Q: The target is a cyclic nucleotide-binding domain-containing protein from Aerococcaceae.

Target sequence: MKQLQHPKLLDLEFFQGIDDRTMEAIDQLPIRIKNFESGEIVNFFGDCLEYIYIIIEGCLKTNEYLMSGKEVVSSYYFAKDAFPFYLVYGGRQTYPYNVCCHKKAKVYALPIQGFKEIIAKDAKLMENILVFVSKYCVKNKMVIQAASYPKVAQRLAFWLLASVDCQGDYQIPGTQQLFADRLLVNRSSLNQEIKNFEGLGYIQKKGRSVHLNDRSALEALIQEQ

Starting minibinder: MSEEEAEREAKRLKTERQGFELEKRIADARYDGREVYVFVFRRRMPDGSTRYIISIVFKEDGELKPAAALTEEQARAYLARLER

This is the structural model for those sequences.
């Protein structure tokens, strides 16, 4: 008896609104379910792109080194993220970095060859991928903009101002180390600035939730440059 | 932390399960001014290339800082930056 159905995969928002025949075609791909332990290497630099990974649990991250041996900033991928559409549609044939398991993970691995053929036949799926990749580009632009500020306080202020929702709320993704990595600062320096902002009344933090109390104060910090 | 404990911790990252073999131990090195043990793991990849994993264990608190897979050239440069 054949095991069928990937209901948790196909329930993802990423697949919302696609044709039922497209849904069936995806479900019939030779999809692999892969489990990784923390620290395990998923793909090595130079490996051919073979799969789109869609993360169900845990966290993967990229790992890249300069020829000097110095580590470049990591990108992190969490549950509900799909990766690496931007390399596939960006015309790359091999990984330009390592992909590592940061936190014990369960992923679906969808073969790129068959998946691209399915994507090409469903305008809604194509649109969903375009939206996903575009959000990734916006986030990367924000990382570049934050890095233009020399001070940790300025980077934190910029990021919060750019990231809060219409209620002034922001959810720190993952851990403080991940947040620090995203801002290209040391964790201890970031922790200190978060505490400073709290003490000055600029923000209110509860766990990973941050609320902006004084938007103008944060704006003033990024104008001091 | 002893060298044996540090080596066990470095291996716990599943390095050996992925076909990497311990090539070298460095008992006296520094990373960012802190004393470390360094473990160099090596694997010949199917395409004929060689990859390295360099694991750093801080002596003071046992904190593990594994490097992801490196090319031979990158690994050489990485190790050269560590003081012995």
């Amino acid at each position: 008896m054949k095991q069928l159905q990937h209901p948790k995969l196909l329930d993802l928002e990423f697949f919302q609104g696609i044709d039922d025949r497209t849904m069936e075609a995806i479900d019939q791909l030779p999809i692999r379910i892969k489990n990784f332990e923390s620290g395990e290497i998923v793909n090595f630099f130079g490996d051919c792109l073979e799969y789109i990974y869609i993360i169900i649990e845990g966290c993967l991250k990229t790992n890249e080194y300069l020829m000097s041996g110095k580590e470049v900033v990591s990108s992190y991928y969490f549950a509900k993220d799909a990766f690496p559409f931007y390399l596939v549609y960006g015309g790359r044939q091999t990984y330009p970095y390592n992909v590592c398991c940061h936190k014990k993970a369960k992923v679906y691995a969808l073969p790129i060859q068959g998946f691209k053929e399915i994507i090409a036949k469903d305008a809604k799926l194509m649109e969903n991928i375009l939206v996903f990749v575009s959000k990734y580009c916006v986030k990367n632009k924000m990382v570049i903009q934050a890095a233009s500020y020399p001070k940790v306080a300025q980077r934190l202020a910029f990021w919060l101002l750019a990231s809060v929702d219409c209620q002034g709320d922001y959810q720190i993704p993952g851990t403080q180390q991940l947040f620090a990595d995203r801002l290209l600062v040391n964790r201890s320096s970031l922790n200190q600035e978060i505490k400073n902002f709290e003490g000055l009344g600029y923000i209110q933090k509860k766990g990973r939730s941050v609320h902006l109390n004084d938007r103008s104060a944060l704006e003033a910090l990024i104008q001091e440059q | 932390m002893s060298e044996e404990e540090a080596e066990r911790e470095a291996k716990r990252l599943k390095t050996e399960r992925q076909g990497f073999e311990l090539e070298k131990r460095i008992a006296d090195a520094r990373y960012d001014g802190r004393e470390v043990y360094v473990f160099v793991f090596r694997r010949r990849m199917p395409d004929g290339s060689t990859r390295y994993i360099i694991s750093i264990v801080f002596k003071e608190d046992g904190e593990l800082k594994p490097a992801a897979a490196l090319t031979e050239e990158q690994a050489r440069a990485y190790l050269a930056r560590l003081e012995r």

A: All structures and binding outcomes here are predictions from modeled interfaces, not measurements.

Q: What does I53→P do to the binder?

A: Predicted binding is weaker. I53, in the fourth strand, packs against target I41, and the variant has no reliable docked position. Proline lacks a backbone NH and fits strands poorly, so it may distort this one.

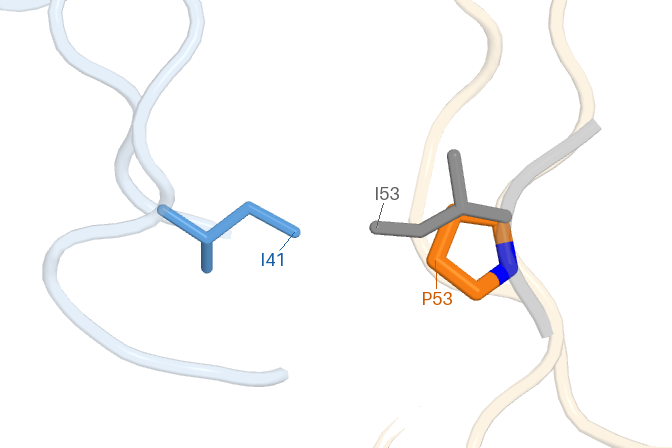
I53→P near target I41, overlaid on the earlier pose, with the old side chain gray, the new one orange and target residues blue. These views use one predicted model apiece and draw its polar contacts as dashes; some don't hold up in repeat predictions, and the text doesn't count them.

Q: What about A69→Q + R81→E?

A: The pair is predicted to be deleterious. A69, in the fifth strand, touches target F44 and forms a backbone hydrogen bond with target N98, while R81, in the second helix, rests on target K70. The variant's placement is uncertain. Crowding by glutamine or the charge reversal could be responsible.

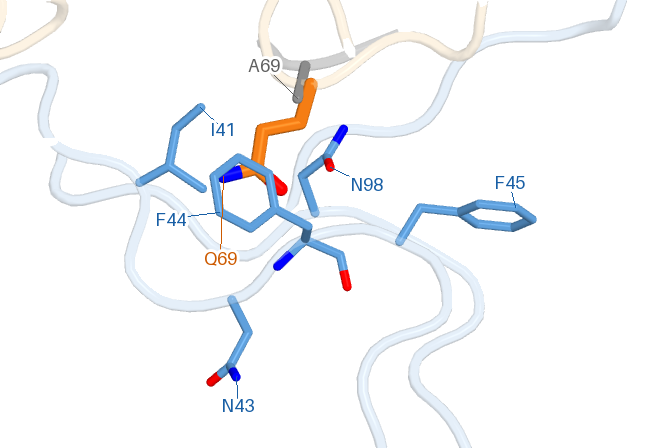
A69→Q overlaid on the earlier pose, near target F44, F45 and N98.

Q: And K14→Y + A68→P?

A: Predicted binding is much stronger, making this the best design so far. In the first helix, K14 lies against target E37, whereas Y14 packs on target G39 and hydrogen-bonds to its backbone. Binder R12 and R17 gain salt bridges to E37.

In the fifth strand, P68 packs against target Y65, replacing alanine's backbone hydrogen bond there and its contact with target N63. Binder Q74 also loses its hydrogen bond to Y65. The new charge pairing may outweigh these losses, but neither substitution can be credited alone.

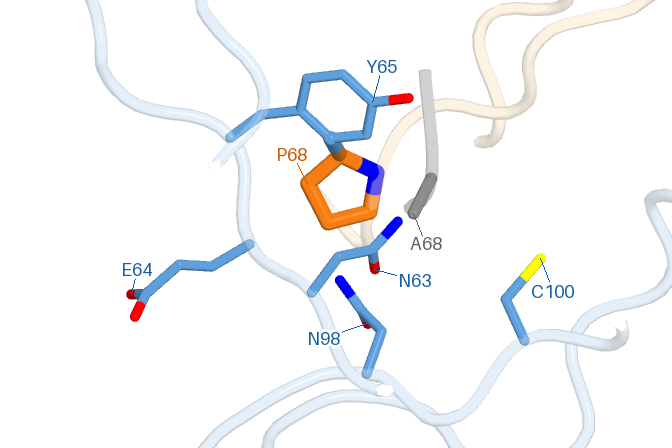
A68→P among target N63, Y65 and N98.

Q: Building on that design, how does R17→M fare?

A: It has weaker predicted binding. Methionine still packs against target E37 but cannot form arginine's salt bridges to target E37 and E40. This acidic patch seems to need a positive charge as well as a long side chain.

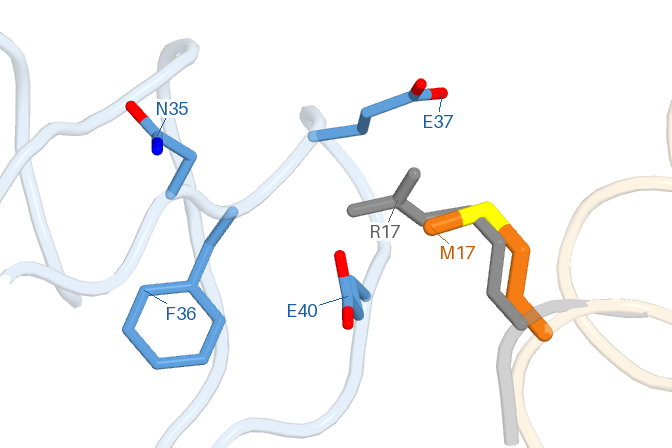
R17→M beside target E37 and E40.

Q: What happens with Q18→T + A67→P?

A: Together they are predicted to be deleterious. Q18, in the first helix, packs on target E40 and I41 and hydrogen-bonds to the I41 backbone. The shorter threonine loses these contacts and touches target F44. In the fifth strand, position 67 trades target Y65 for G39 and I41. The missing hydrogen bond or a distorted strand could explain the result.

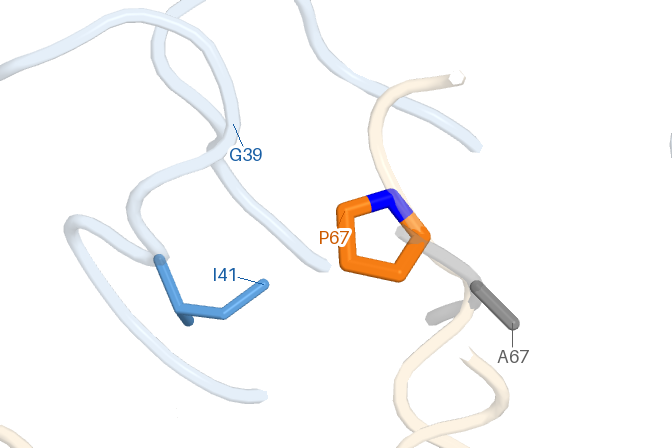
A67→P near target G39 and I41, with the old binder overlaid on the new pose.

Q: How about R17→H + F20→K?

A: Predicted binding is much weaker, with no dependable binding arrangement. Histidine is shorter than arginine and mostly uncharged, a poor substitute in the salt bridges to target E37 and E40. Lysine puts a charge where the binder's loop residue F20 meets target F44. Both may contribute.

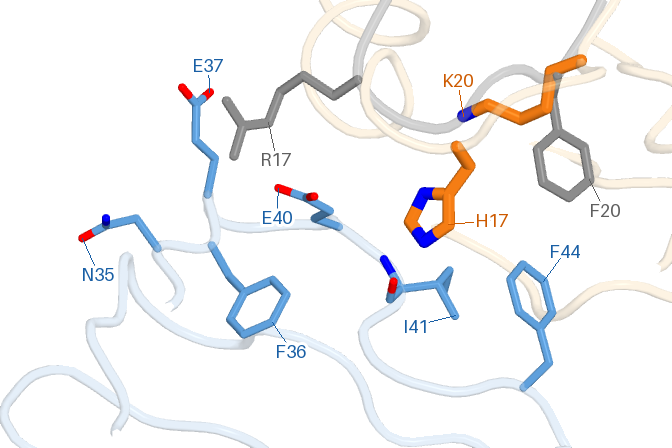
R17→H + F20→K overlaid on the earlier pose, near target E37, E40 and F44.

Q: What does A67→V do?

A: It is predicted to be beneficial and joins the best design so far. Both residues pack against target Y65, but valine offers more nonpolar surface and favors strands, which may improve the fit. Elsewhere, binder L13 gains contact with target E37 and binder I53 with target I41. Binder P68 shifts from Y65 to target F44, from which binder A69 draws back.

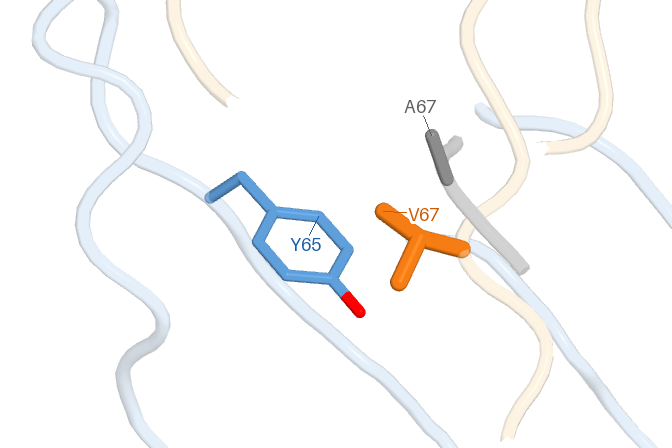
A67→V against target Y65.

Q: With V67 in place, what about E73→M + Y78→L?

A: The effect is predicted to be neutral, so neither is kept. In the second helix, position 73 loses contact with target M67, and L78 only grazes target M67 and G69, whereas tyrosine packs on G69. Binder Y31 gains a hydrogen bond to the G69 backbone, perhaps compensating.

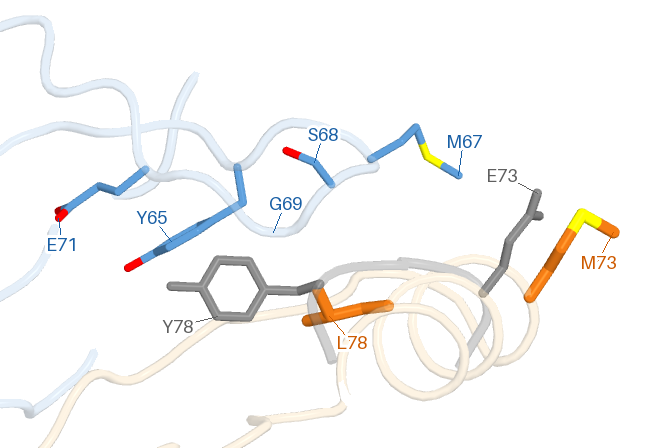
E73→M + Y78→L near target Y65, M67 and G69.

Q: And Q18→L + A77→V?

A: This variant has weaker predicted binding. Leucine's side chain cannot hydrogen-bond to the target I41 backbone, and it makes no lasting contact. V77, in the second helix, packs on target S68, where alanine only brushes target M67. Both variants lacking Q18 fall behind, suggesting that its amide matters, though neither changes it alone.

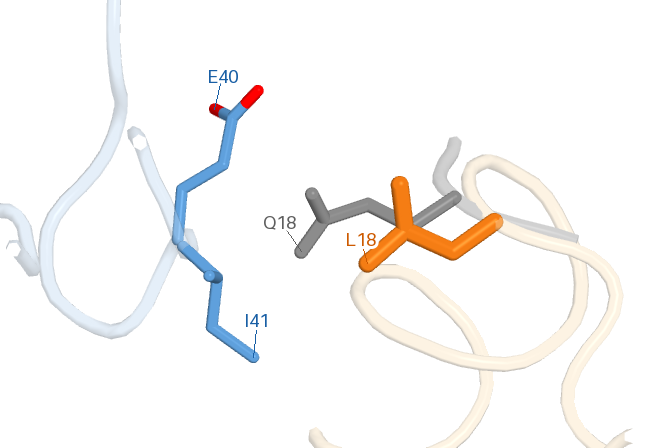
Q18→L beside target E40 and I41.

Q: What comes of Y14→L + A69→T?

A: They are predicted to be strongly deleterious, and the binder cannot be placed with confidence. Leucine lacks the ring and hydroxyl that Y14 presents to target G39. Threonine adds a branched, polar group where A69 lightly touches target F44. Lost anchoring or crowding could be responsible.

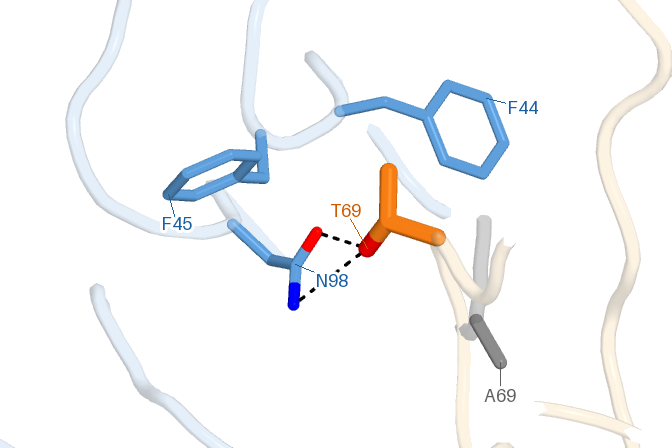
A69→T near target F44, F45 and N98.

Q: How does R12→Q + Y78→S compare?

A: Predicted binding is about the same, and the best design so far stands. The first helix loses R12's salt bridge to target E37, and the small serine loses Y78's contact with target G69. Binder Y31 again bonds to the G69 backbone. Both original contacts appear dispensable here.

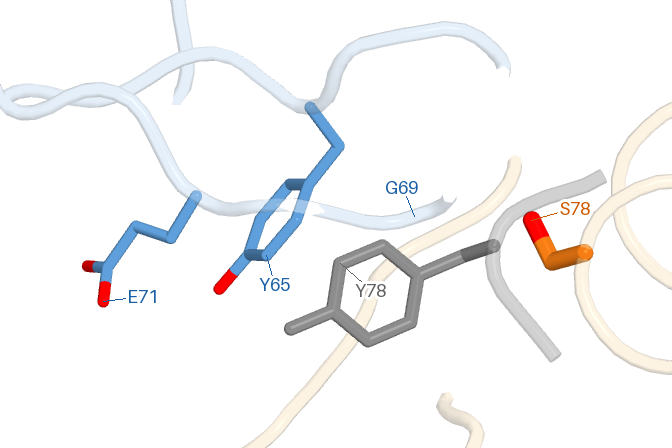
Y78→S near target Y65, G69 and E71.

Q: What about R17→Y + R51→K?

A: Predicted binding is far weaker, and no convincing complex emerges. Tyrosine cannot replace R17's salt bridges to target E37 and E40. R51, in the fourth strand, packs on target F44 and pairs with target D47, which lysine could also do. The other position 17 variants make tyrosine the likelier cause.

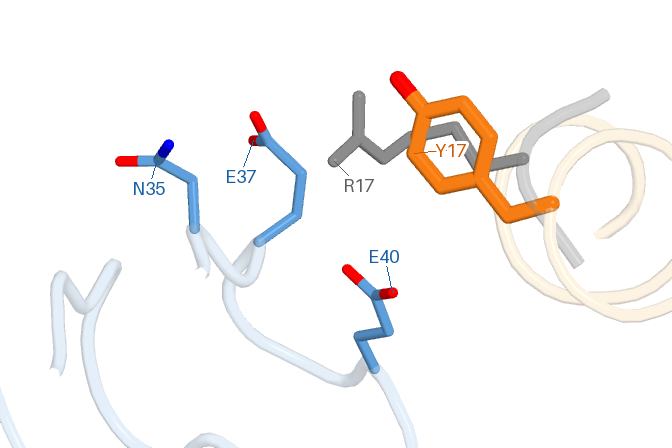
R17→Y near target N35, E37 and E40.

Q: And L13→F + R81→N?

A: The combination is predicted to be strongly deleterious. In the first helix, F13 packs on target E37 just as leucine does, while position 81 goes from grazing target G69 to grazing target S68. Binder R12 loses its salt bridge, but that loss is tolerated in the R12→Q variant. The contacts do not explain so large a drop.

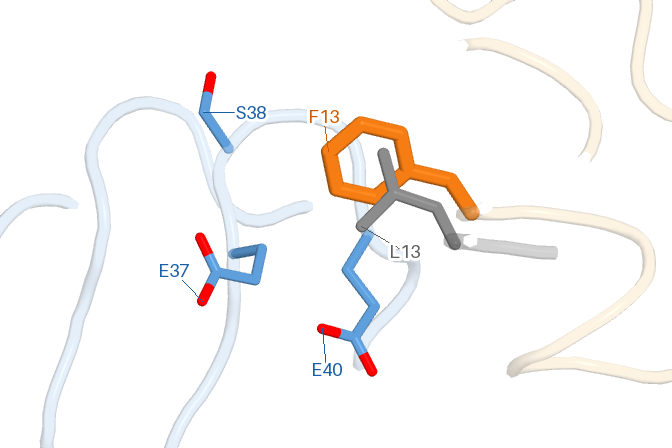
L13→F beside target E37, S38 and E40.

Q: What does F20→Y + R81→G do?

A: It is predicted to be neutral and is not carried forward. Tyrosine preserves the aromatic packing against target F44, and glycine, like arginine, makes only marginal contact. Position 20 apparently accepts either ring, and the side chain at 81 seems to add little.

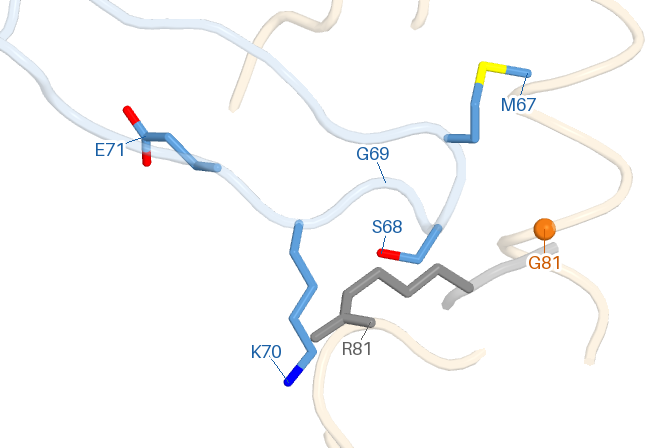
R81→G near target S68, G69 and K70.

Q: How about R51→W + P66→H?

A: Predicted binding is weaker. Tryptophan keeps the contact with target F44 but loses the salt bridge to target D47. In the fifth strand, P66 nestles against target G39, I41 and C100, while histidine retains only G39. Binder K65 also loses its salt bridge to target E71. Poorer charge pairing and looser packing may both matter.

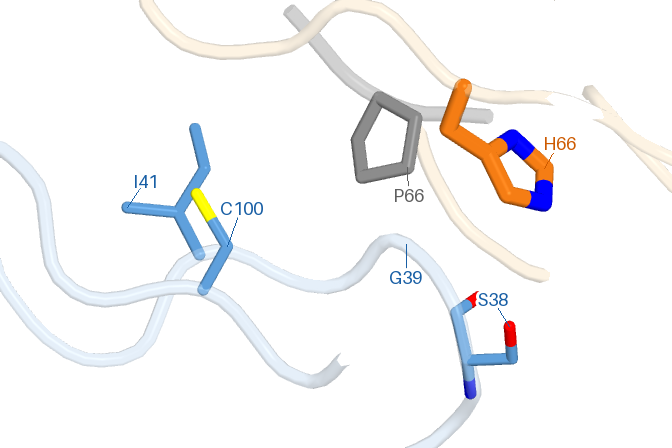
P66→H near target G39, I41 and C100.

Q: And R51→K + L70→V?

A: This pair is predicted to be beneficial and is kept. Lysine preserves both the packing on target F44 and the salt bridge to target D47. In the loop after the fifth strand, the smaller V70 retains F44 but releases target F45. Binder P68 regains target Y65, while binder Y78 and Y31 form hydrogen bonds to the backbones of target Y65 and G69, respectively. The binder may settle more closely, though the two substitutions' effects cannot be separated.

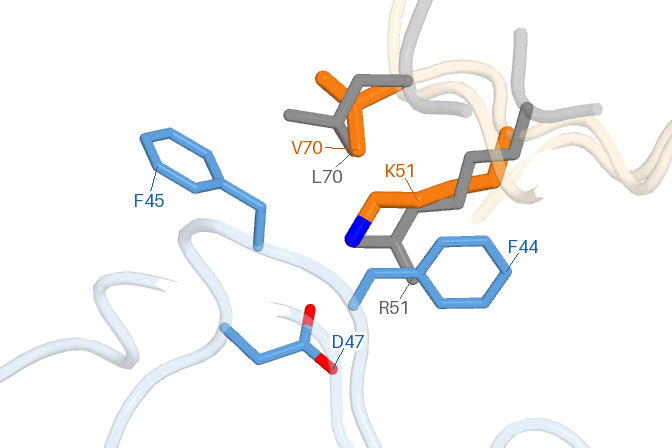
R51→K + L70→V beside target F44, F45 and D47.

Q: Which design is best overall?

A: That last variant, carrying K14→Y + R51→K + A67→V + A68→P + L70→V. Its modeled interface is confident, and its predicted binding is much stronger than the starting design's.

Final sequence: MSEEEAEREAKRLYTERQGFELEKRIADARYDGREVYVFVFRRRMPDGSTKYIISIVFKEDGELKPVPAVTEEQARAYLARLER

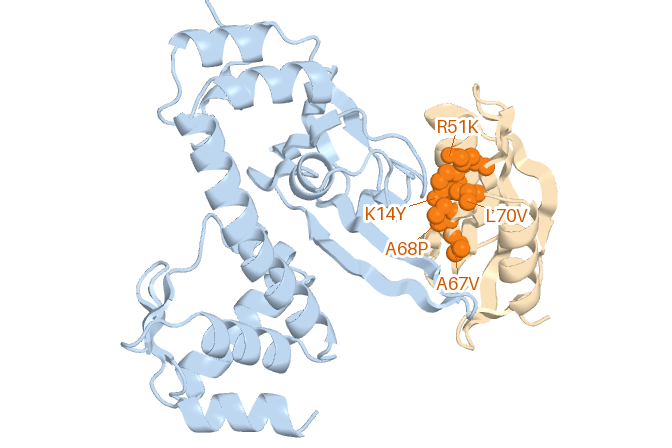
The final complex, with the target pale blue, the binder pale orange and side chains that differ from the start as orange spheres.

Q: What does this target want from a binder?

A: The predictions favor positive charge facing its acidic loops: arginine at binder position 17 for target E37 and E40, and lysine or arginine at 51 for target D47. They also favor binder Y14 and Q18, which hydrogen-bond to the backbones of target G39 and I41.

The target's nonpolar surface around I41, F44 and Y65 suits an aromatic ring at binder position 20 and compact hydrophobic residues at I53, P66, V67, P68 and V70. Binder positions 12, 73, 78 and 81 look more forgiving.

The predictions argue against losing the charge at 17 or putting proline at 53. Less certainly, since the evidence comes from paired substitutions, they disfavor replacing Y14 or Q18, enlarging L13 or A69, lysine at 20, tryptophan at 51, histidine at 66 and proline at 67.